Client: The target is YhbY, a bacterial RNA-binding protein involved in ribosome assembly. The binder is a nanobody that covers a face built mostly from helices, with some neighbouring loop. Both chains are numbered sequentially from their first residue, so these are not standard antibody numbers.
Target sequence: MTLTNPQIRHLRSLAHHLKPVVMIGGKGITDNLLAELKRTLEDHELIKVSIAGADKEERRALTEELCQASGATLVQMIGRISVLYRPNKKPKIVL
Starting nanobody, the first parent sequence: QVQLAETGGGLVQPGGARTLSCAASESVLSFLKTGWYRQAPGKPRELVAEIGIFGFLTYGDSLKGRFTISRDNAANTVNLQMNNLAPEDTALYYCNAMRFRRSRKIHYWGQGTQVTVSS

A model of the two together, with the target as the first chain:
């Protein structure tokens, strides 16, 4: 999915006040985590994921893997937080 | 001290099948990516298949859908099922695992297992 710069800015604005809804620890990665993430994206379309126990380059790589596996688009990465977006067939978020 | 041990190589007839297995000395879930590469004589090493920590699969372009990678977290192995083997699949097959340490990408390699497809 390709987002325009205005769409990215809109999604970042919407994400500003969100709390992380999925937590990823370095030791807690399991096959069930991907299923939970996909379900959460289906419910909310725009979510924050917190990645603990990793340095900056590892967090970026984990985020890229997560986007590939979940079908989400990376909107923003700040500190331990990655903002992911995956619209439903009937989008709840208007771009 | 990460060690990767490949098994399952050997001589196989054209059209045959074979499963390669890679046993890791650490949990396979401690690596961001694990997979298989191969190197035939006179050719560069090429990606065969890899599986990311979250299960995303990547296959090399030359395989035409004949190979399947899987990860068995309980057995701590990464397996490559090869079907409809042909002479061009003759190569030394290497297990690879990758993770970051102090912002550096670190690759671990097995010693390789030979697969030879006879005429």
């Amino acid at each position: 999915m390709t987002l325009t710069n205005p769409q990215i800015r809109h999604l970042r604005s919407l994400a500003h006040h969100l709390k992380p809804v999925v937590m990823i620890g370095g030791k807690g990665i399991t096959d069930n985590l991907l299923a939970e993430l996909k379900r959460t994206l289906e419910d909310h379309e725009l979510i924050k994921v917190s990645i603990a126990g990793a340095d900056k380059e590892e967090r970026r790589a984990l985020t890229e893997e997560l986007c590939q596996a979940s079908g989400a688009t990376l909107v923003q990465m700040i500190g331990r937080i990655s903002v992911l977006y995956r619209p439903n067939k009937k989008p709840k978020i208007v771009l | 001290q990460v060690q990767l041990a490949e098994t399952g190589g050997g001589l196989v007839q054209p059209g045959g099948a074979r499963t390669l297995s890679c046993a890791a000395s650490e949990s396979v879930l401690s690596f961001l990516k694990t997979g298989w590469y191969r190197q035939a004589p006179g050719k560069p090493r090429e990606l065969v298949a890899e599986i990311g920590i979250f299960g995303f699969l990547t296959y090399g372009d030359s395989l035409k859908g004949r190979f399947t990678i899987s990860r068995d977290n309980a057995a701590n192995t990464v397996n490559l099922q090869m079907n409809n083997l042909a002479p061009e699949d003759t190569a030394l097959y290497y297990c690879n695992a990758m993770r970051f340490r102090r912002s550096r990408k670190i690759h671990y390699w097995g010693q390789g297992t030979q697969v030879t497809v006879s005429s």
What does that face offer a binder?

Consultant: Two kinds of surface side by side. One is greasy: the target's I29, L34, L37, A61, L62, L66 and A69. The other is polar and mostly acidic: D31, D55, E57, E58 and E65, with Q68 near A69. In the starting model, the binder's F54 sits on I24, I29, L62, E65 and L66, while L32 covers A61, L62 and E65. K33 pairs with E65, F56 rests on Q68 and A69, and I53 touches I29. Further out, F100 lies against E57, E58 and A61, S103 bonds to D55, and N73 bonds to D31. Bear in mind that the structures and the rankings are all computed; nobody has measured binding here, so each outcome is a prediction.

Client: Start with trial 1, K33F in CDR1. What does the lysine do, and what happens when a phenylalanine replaces it?

Consultant: K33 lies against the target's E65 and forms a salt bridge with it. With K33F, the design ranks worse, so the parent sequence is unchanged. F33 still touches E65, but the salt bridge is gone. A neutral ring cannot answer the glutamate's negative charge, which probably explains the drop.

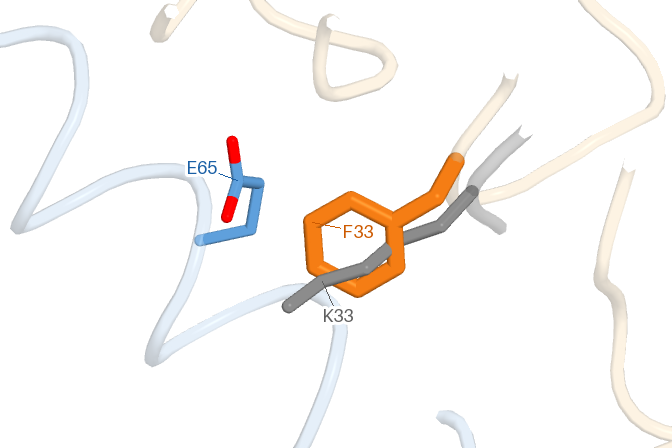
Trial 1, K33F, beside the target's E65; the old side chain is gray, the new one orange and the target's residues blue. Each close-up shows one of several predicted models, with close polar atoms joined by dashes; the text follows the consensus of the predictions, so the two can differ.

Client: Trial 2 moves to CDR2 with F56Y. What is F56 touching, and does a hydroxyl on the ring matter?

Consultant: F56 rests on Q68 and A69. The change is predicted to be neutral, and the parent sequence keeps its phenylalanine. Y56 meets the same two residues and adds no hydrogen bond in the model. The ring seems to do the same job with or without the hydroxyl.

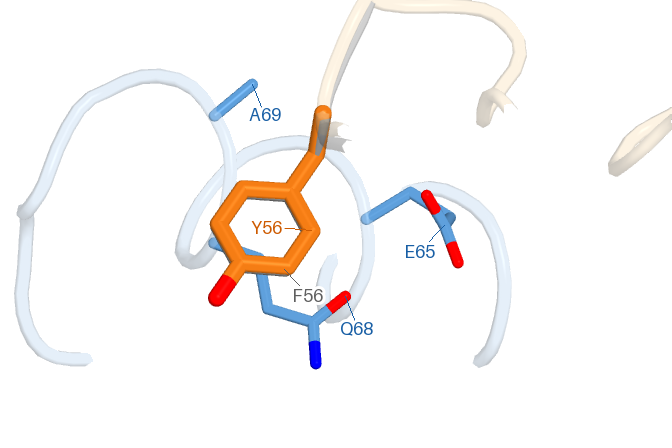
Trial 2, F56Y, with the target's E65, Q68 and A69.

Client: Trial 3 is G52E, also in CDR2. Does the glycine have a role at the interface?

Consultant: A small one: G52 only grazes the target's E65. The change is predicted to be strongly deleterious, and the parent sequence stays as it is. The model no longer settles on a reliable binding arrangement, so there are no new contacts to read. A likely reason is charge, since the new glutamate would sit near E65 and both are negative.

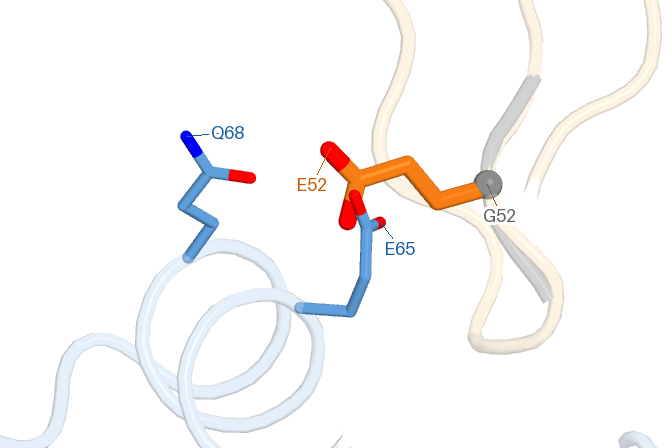
Trial 3, G52E, laid onto the earlier design's pose, with the target's E65 and Q68.

Client: Trial 4 is F54L, in the middle of CDR2. What does F54 hold, and can a smaller greasy residue hold it too?

Consultant: F54 touches I24, I29, L62, E65 and L66, the widest set of contacts any binder residue makes in this model. Predicted affinity falls sharply with leucine, so F54 remains in the parent sequence. L54 keeps all of those contacts except I24. Around it, the backbones of residues 53, 54 and 56 gain hydrogen bonds to E65, while L32 and K33 lose their hold on that same glutamate. Leucine is smaller and has no aromatic ring, which may be why it fills this patch less well, though the wider shift clouds the explanation.

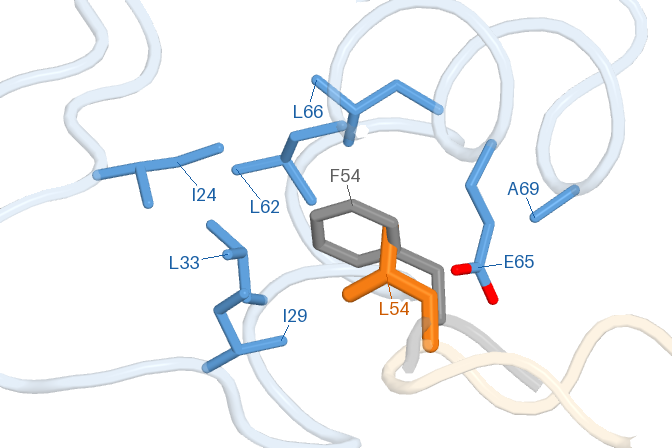
Trial 4, F54L, among the target's I24, I29, L33, L62, E65, L66 and A69.

Client: Next door is trial 5, I53V. What does I53 contribute, and what does trimming it do?

Consultant: I53 touches the target's I29. The valine version ranks better, so I53V is carried forward and becomes part of the parent sequence. V53 still meets I29. Elsewhere, the binder's L29 now reaches I29, T30 and L34, and F54 extends to L34 and L37, while K33 loses its contact with E65. The smaller side chain may let the loops settle closer to the greasy patch, but that is an inference from the model.

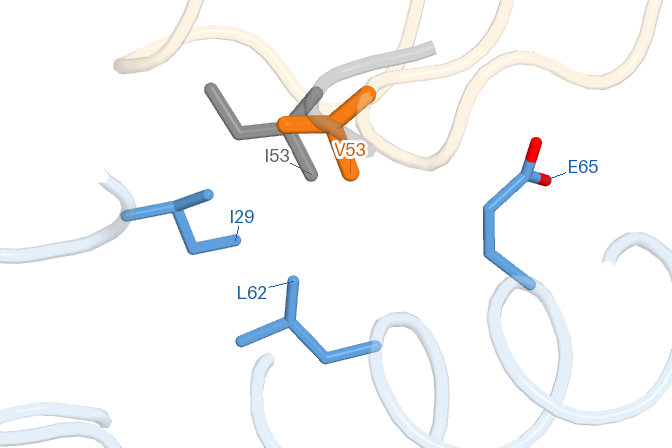
Trial 5, I53V, with the target's I29, L62 and E65.

Client: On that new parent sequence, trial 6 tries F54Y. What does F54 touch now, and does tyrosine keep it?

Consultant: F54 now covers I29, L34, L37, L62, E65 and L66. Tyrosine ranks far worse, and the parent sequence does not change. Y54 loses L34 and L37, and the binder's L29 lets go of I29, T30 and L34. The ring is still there, so the likely problem is the polar hydroxyl in largely greasy surroundings.

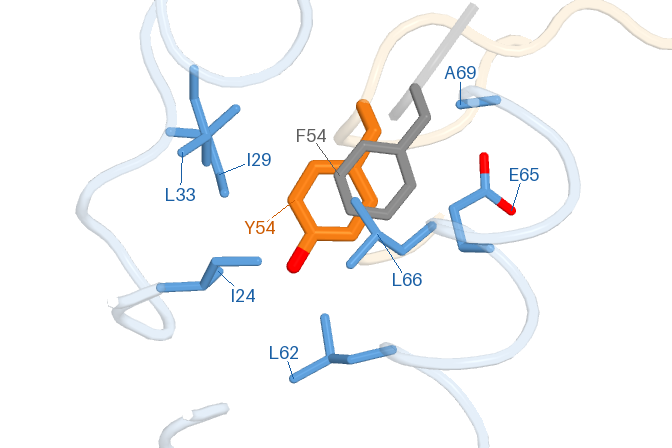
Trial 6, F54Y, among the target's I24, I29, L33, L62, E65, L66 and A69.

Client: Trial 7 repeats F54L, this time with V53 beside it. Does the new neighbour alter the answer?

Consultant: The phenylalanine starts from the same six contacts as in trial 6. The change is again predicted to be strongly deleterious, so F54 stays. L54 shifts to L33, E65, L66 and A69, giving up I29, L34, L37 and L62, and the binder's L29 again loses its three contacts. Leucine's smaller bulk is the likely cause, and the result now holds with either isoleucine or valine at 53.

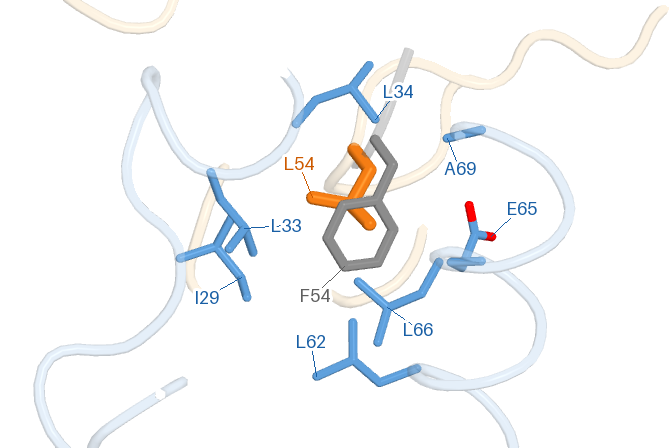
Trial 7, F54L in the V53 background, among the target's I29, L33, L34, L62, E65, L66 and A69.

Client: Trial 8 goes to CDR3 with S103R. What does the serine do there?

Consultant: S103 makes a backbone hydrogen bond to the target's D55 and its side chain touches E57. The arginine ranks about the same, so the parent sequence keeps S103. R103 gains a salt bridge with E57, but the backbone bond to D55 is no longer seen. One interaction may simply offset the other.

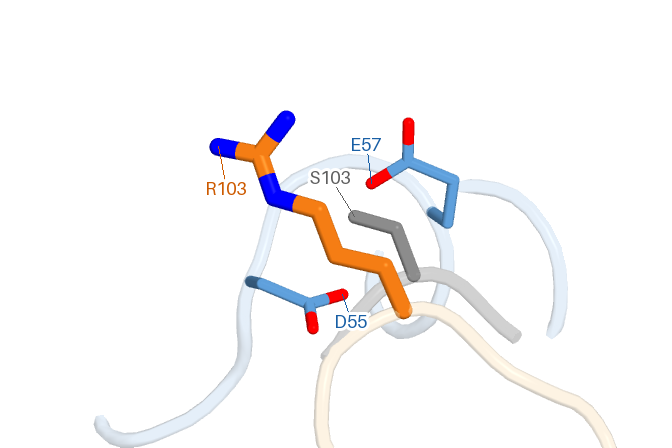
Trial 8, S103R, with the target's D55 and E57.

Client: Trial 9 returns to position 54 with F54M. Methionine is long and greasy, so how does it compare?

Consultant: It replaces the same phenylalanine, with its reach from I29 to L66. Predicted affinity falls a long way, and the parent sequence holds. M54 keeps I29, L34, E65 and L66 and picks up L33, but loses L37 and L62. The binder's L29 and N73 also lose contacts. Greasiness alone does not seem to be enough; a flexible chain is probably a poor stand-in for a flat aromatic ring.

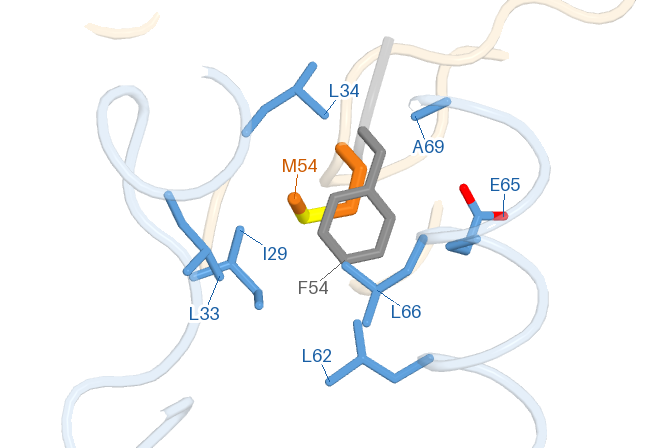
Trial 9, F54M, among the target's I29, L33, L34, L62, E65, L66 and A69.

Client: What about the other aromatic, in CDR3? Trial 10 is F100Y.

Consultant: F100 lies against E57, E58 and A61. Tyrosine is predicted to be harmless but no improvement, so F100 stays in the parent sequence. Y100 keeps all three contacts and gains no hydrogen bond in the model. With acidic residues close by, a polar hydroxyl is probably easier to tolerate here than at position 54.

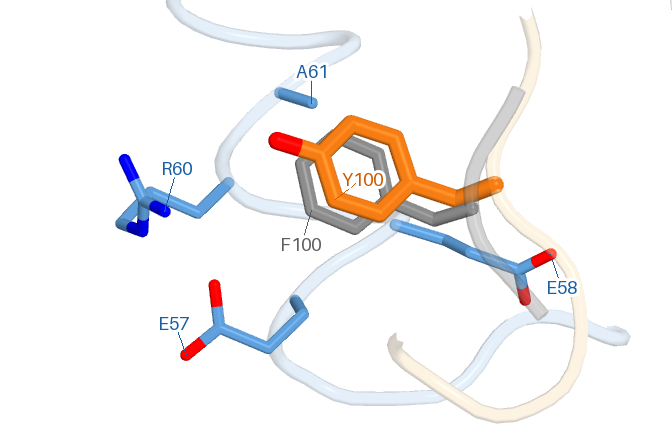
Trial 10, F100Y, with the target's E57, E58, R60 and A61.

Client: Trial 11 goes back to position 103 with S103T, a gentler change than arginine. Does the backbone bond survive?

Consultant: It does: the hydrogen bond from S103's backbone to D55 is still there with threonine. The side chain now touches D55 instead of E57. The outcome is neutral, and the parent sequence is not updated. Serine and threonine are both small and carry a hydroxyl, so a similar ranking is unsurprising.

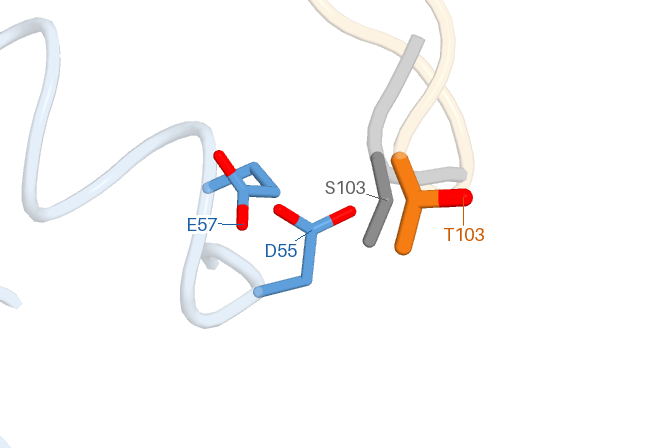
Trial 11, S103T, with the target's D55 and E57.

Client: And trial 12, S103K? A lysine there faces the same acidic residues.

Consultant: The serine it replaces has the backbone bond to D55 and the contact with E57. Lysine ranks level with it, so the parent sequence stays put. K103 keeps the backbone bond, but its side chain makes no listed contact, not even with E57. A positive charge near acids probably helps little when no salt bridge forms.

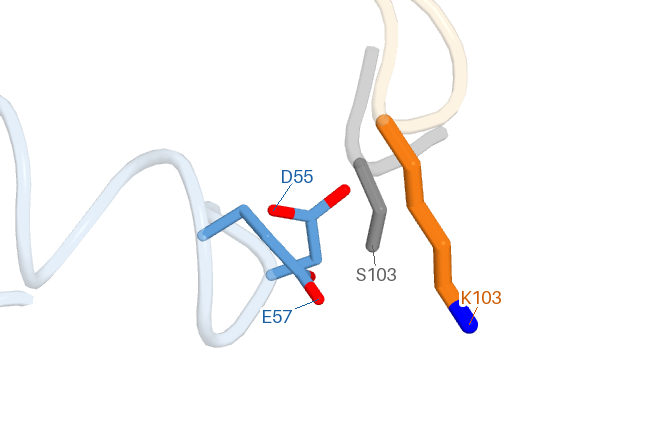
Trial 12, S103K, with the target's D55 and E57.

Client: Trial 13 is L32M in CDR1. What does the leucine cover?

Consultant: L32 covers A61, L62 and E65. Methionine is predicted to make no real difference, and L32 is retained. M32 keeps A61 and L62 but loses E65; elsewhere, the binder's L29 gains D31 and F100 loses E57. Both side chains are greasy and similar in size, which fits the even result.

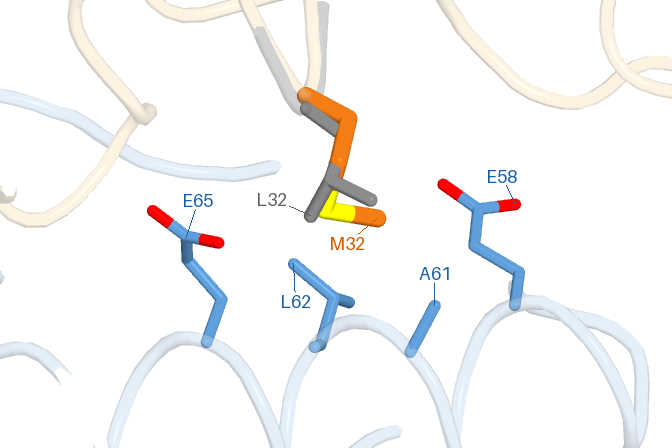
Trial 13, L32M, with the target's E58, A61, L62 and E65.

Client: Trial 14 is L29R, also in CDR1. Here an arginine would sit near D31.

Consultant: L29 touches I29, T30 and L34, the contacts that appeared with I53V. The arginine ranks worse, so the parent sequence keeps L29. R29 does form a salt bridge with D31, and its side chain hydrogen-bonds to the backbone of I29. Still, the greasy contact with L34 is lost, and F54 no longer reaches L37. The new polar bonds probably do not repay the lost greasy contact.

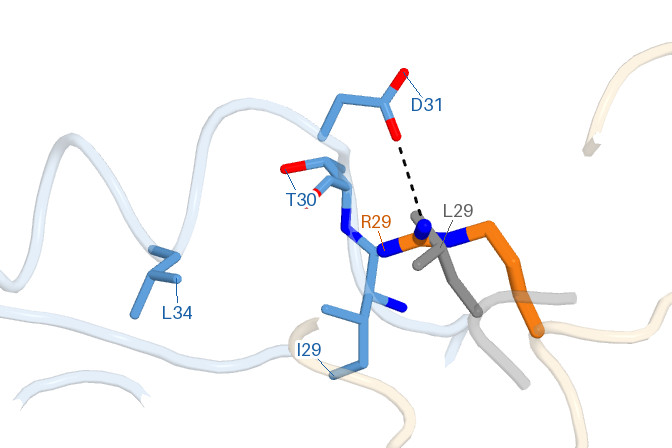
Trial 14, L29R, with the target's I29, T30, D31 and L34.

Client: Trial 15 takes position 56 again, now as F56R. What changes when the ring becomes a charged chain?

Consultant: F56 rests on Q68 and A69, as before. The arginine is predicted to be beneficial: the design ranks better, and F56R joins I53V in the parent sequence. R56 keeps both contacts, adds a hydrogen bond to Q68 and forms a salt bridge with E65. The positive charge facing that glutamate is the likely gain.

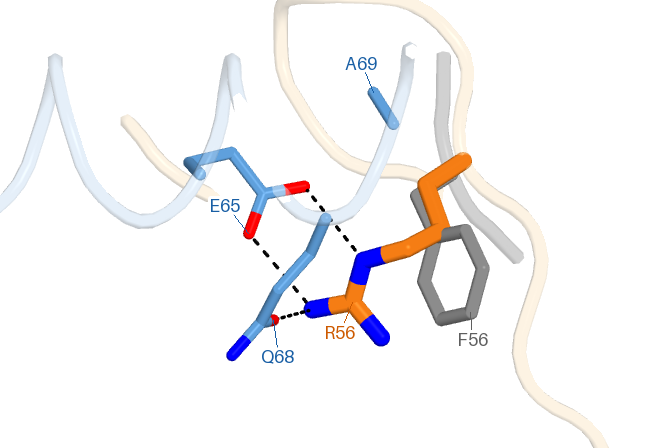
Trial 15, F56R, with the target's E65, Q68 and A69.

Client: Trial 16 is R56Q, which keeps a polar side chain but drops the charge. How much does that matter?

Consultant: R56 holds the salt bridge with E65, the hydrogen bond to Q68 and the contacts with Q68 and A69. Glutamine ranks far worse, so R56 stays. Q56 still touches Q68 and A69, but both polar bonds are gone. K33 picks up a salt bridge with E65, yet L29, F54 and N73 each lose a contact. Losing the positive charge is a plausible cause, though those wider losses may contribute.

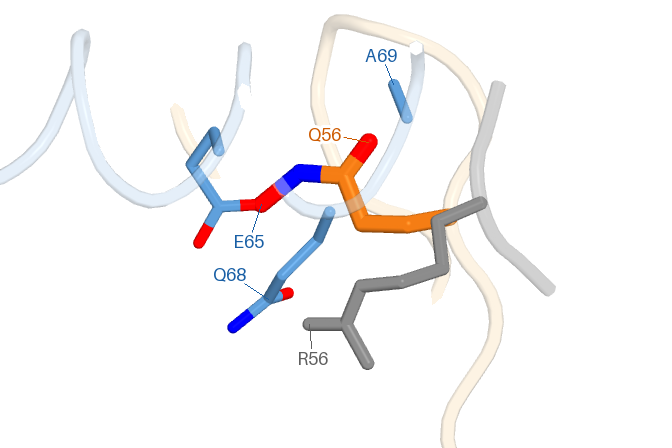
Trial 16, R56Q, with the target's E65, Q68 and A69.

Client: So which design stands at the end?

Consultant: The one carrying I53V/F56R, which ranks far better than the starting nanobody.
Final sequence: QVQLAETGGGLVQPGGARTLSCAASESVLSFLKTGWYRQAPGKPRELVAEIGVFGRLTYGDSLKGRFTISRDNAANTVNLQMNNLAPEDTALYYCNAMRFRRSRKIHYWGQGTQVTVSS

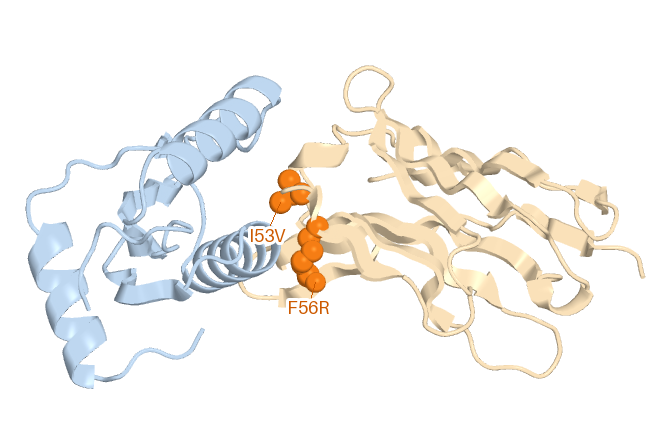
The whole final complex, with the target pale blue, the binder pale orange and the side chains that differ from the start, V53 and R56, as orange spheres.

Client: What does this target want from a binder, then?

Consultant: The predictions favor a greasy centre with charge at its edge. Position 54 matters most: keep phenylalanine against I29, L34, L37, L62 and L66, because leucine, methionine and tyrosine all rank far worse. Beside it, valine at 53 is favored over isoleucine. Leucine at 29 suits I29 and L34 better than arginine does, and position 32 accepts leucine or methionine.

At 56, favor arginine, which can reach both E65 and Q68. Phenylalanine and tyrosine rank alike there, and glutamine falls far behind arginine. Avoid a negative charge near E65, as G52E suggests. K33 is less clear: losing its charge hurts in the starting design, yet I53V ranks better even as K33 lets go of E65.

In CDR3, position 100 takes phenylalanine or tyrosine, and 103 tolerates serine, threonine, lysine or arginine, so neither looks like a place for easy gains. The final model also shows R101 in a salt bridge with E58 and N73 bonded to D31. Both suit an acidic surface, but neither position is tested here, so their importance remains open.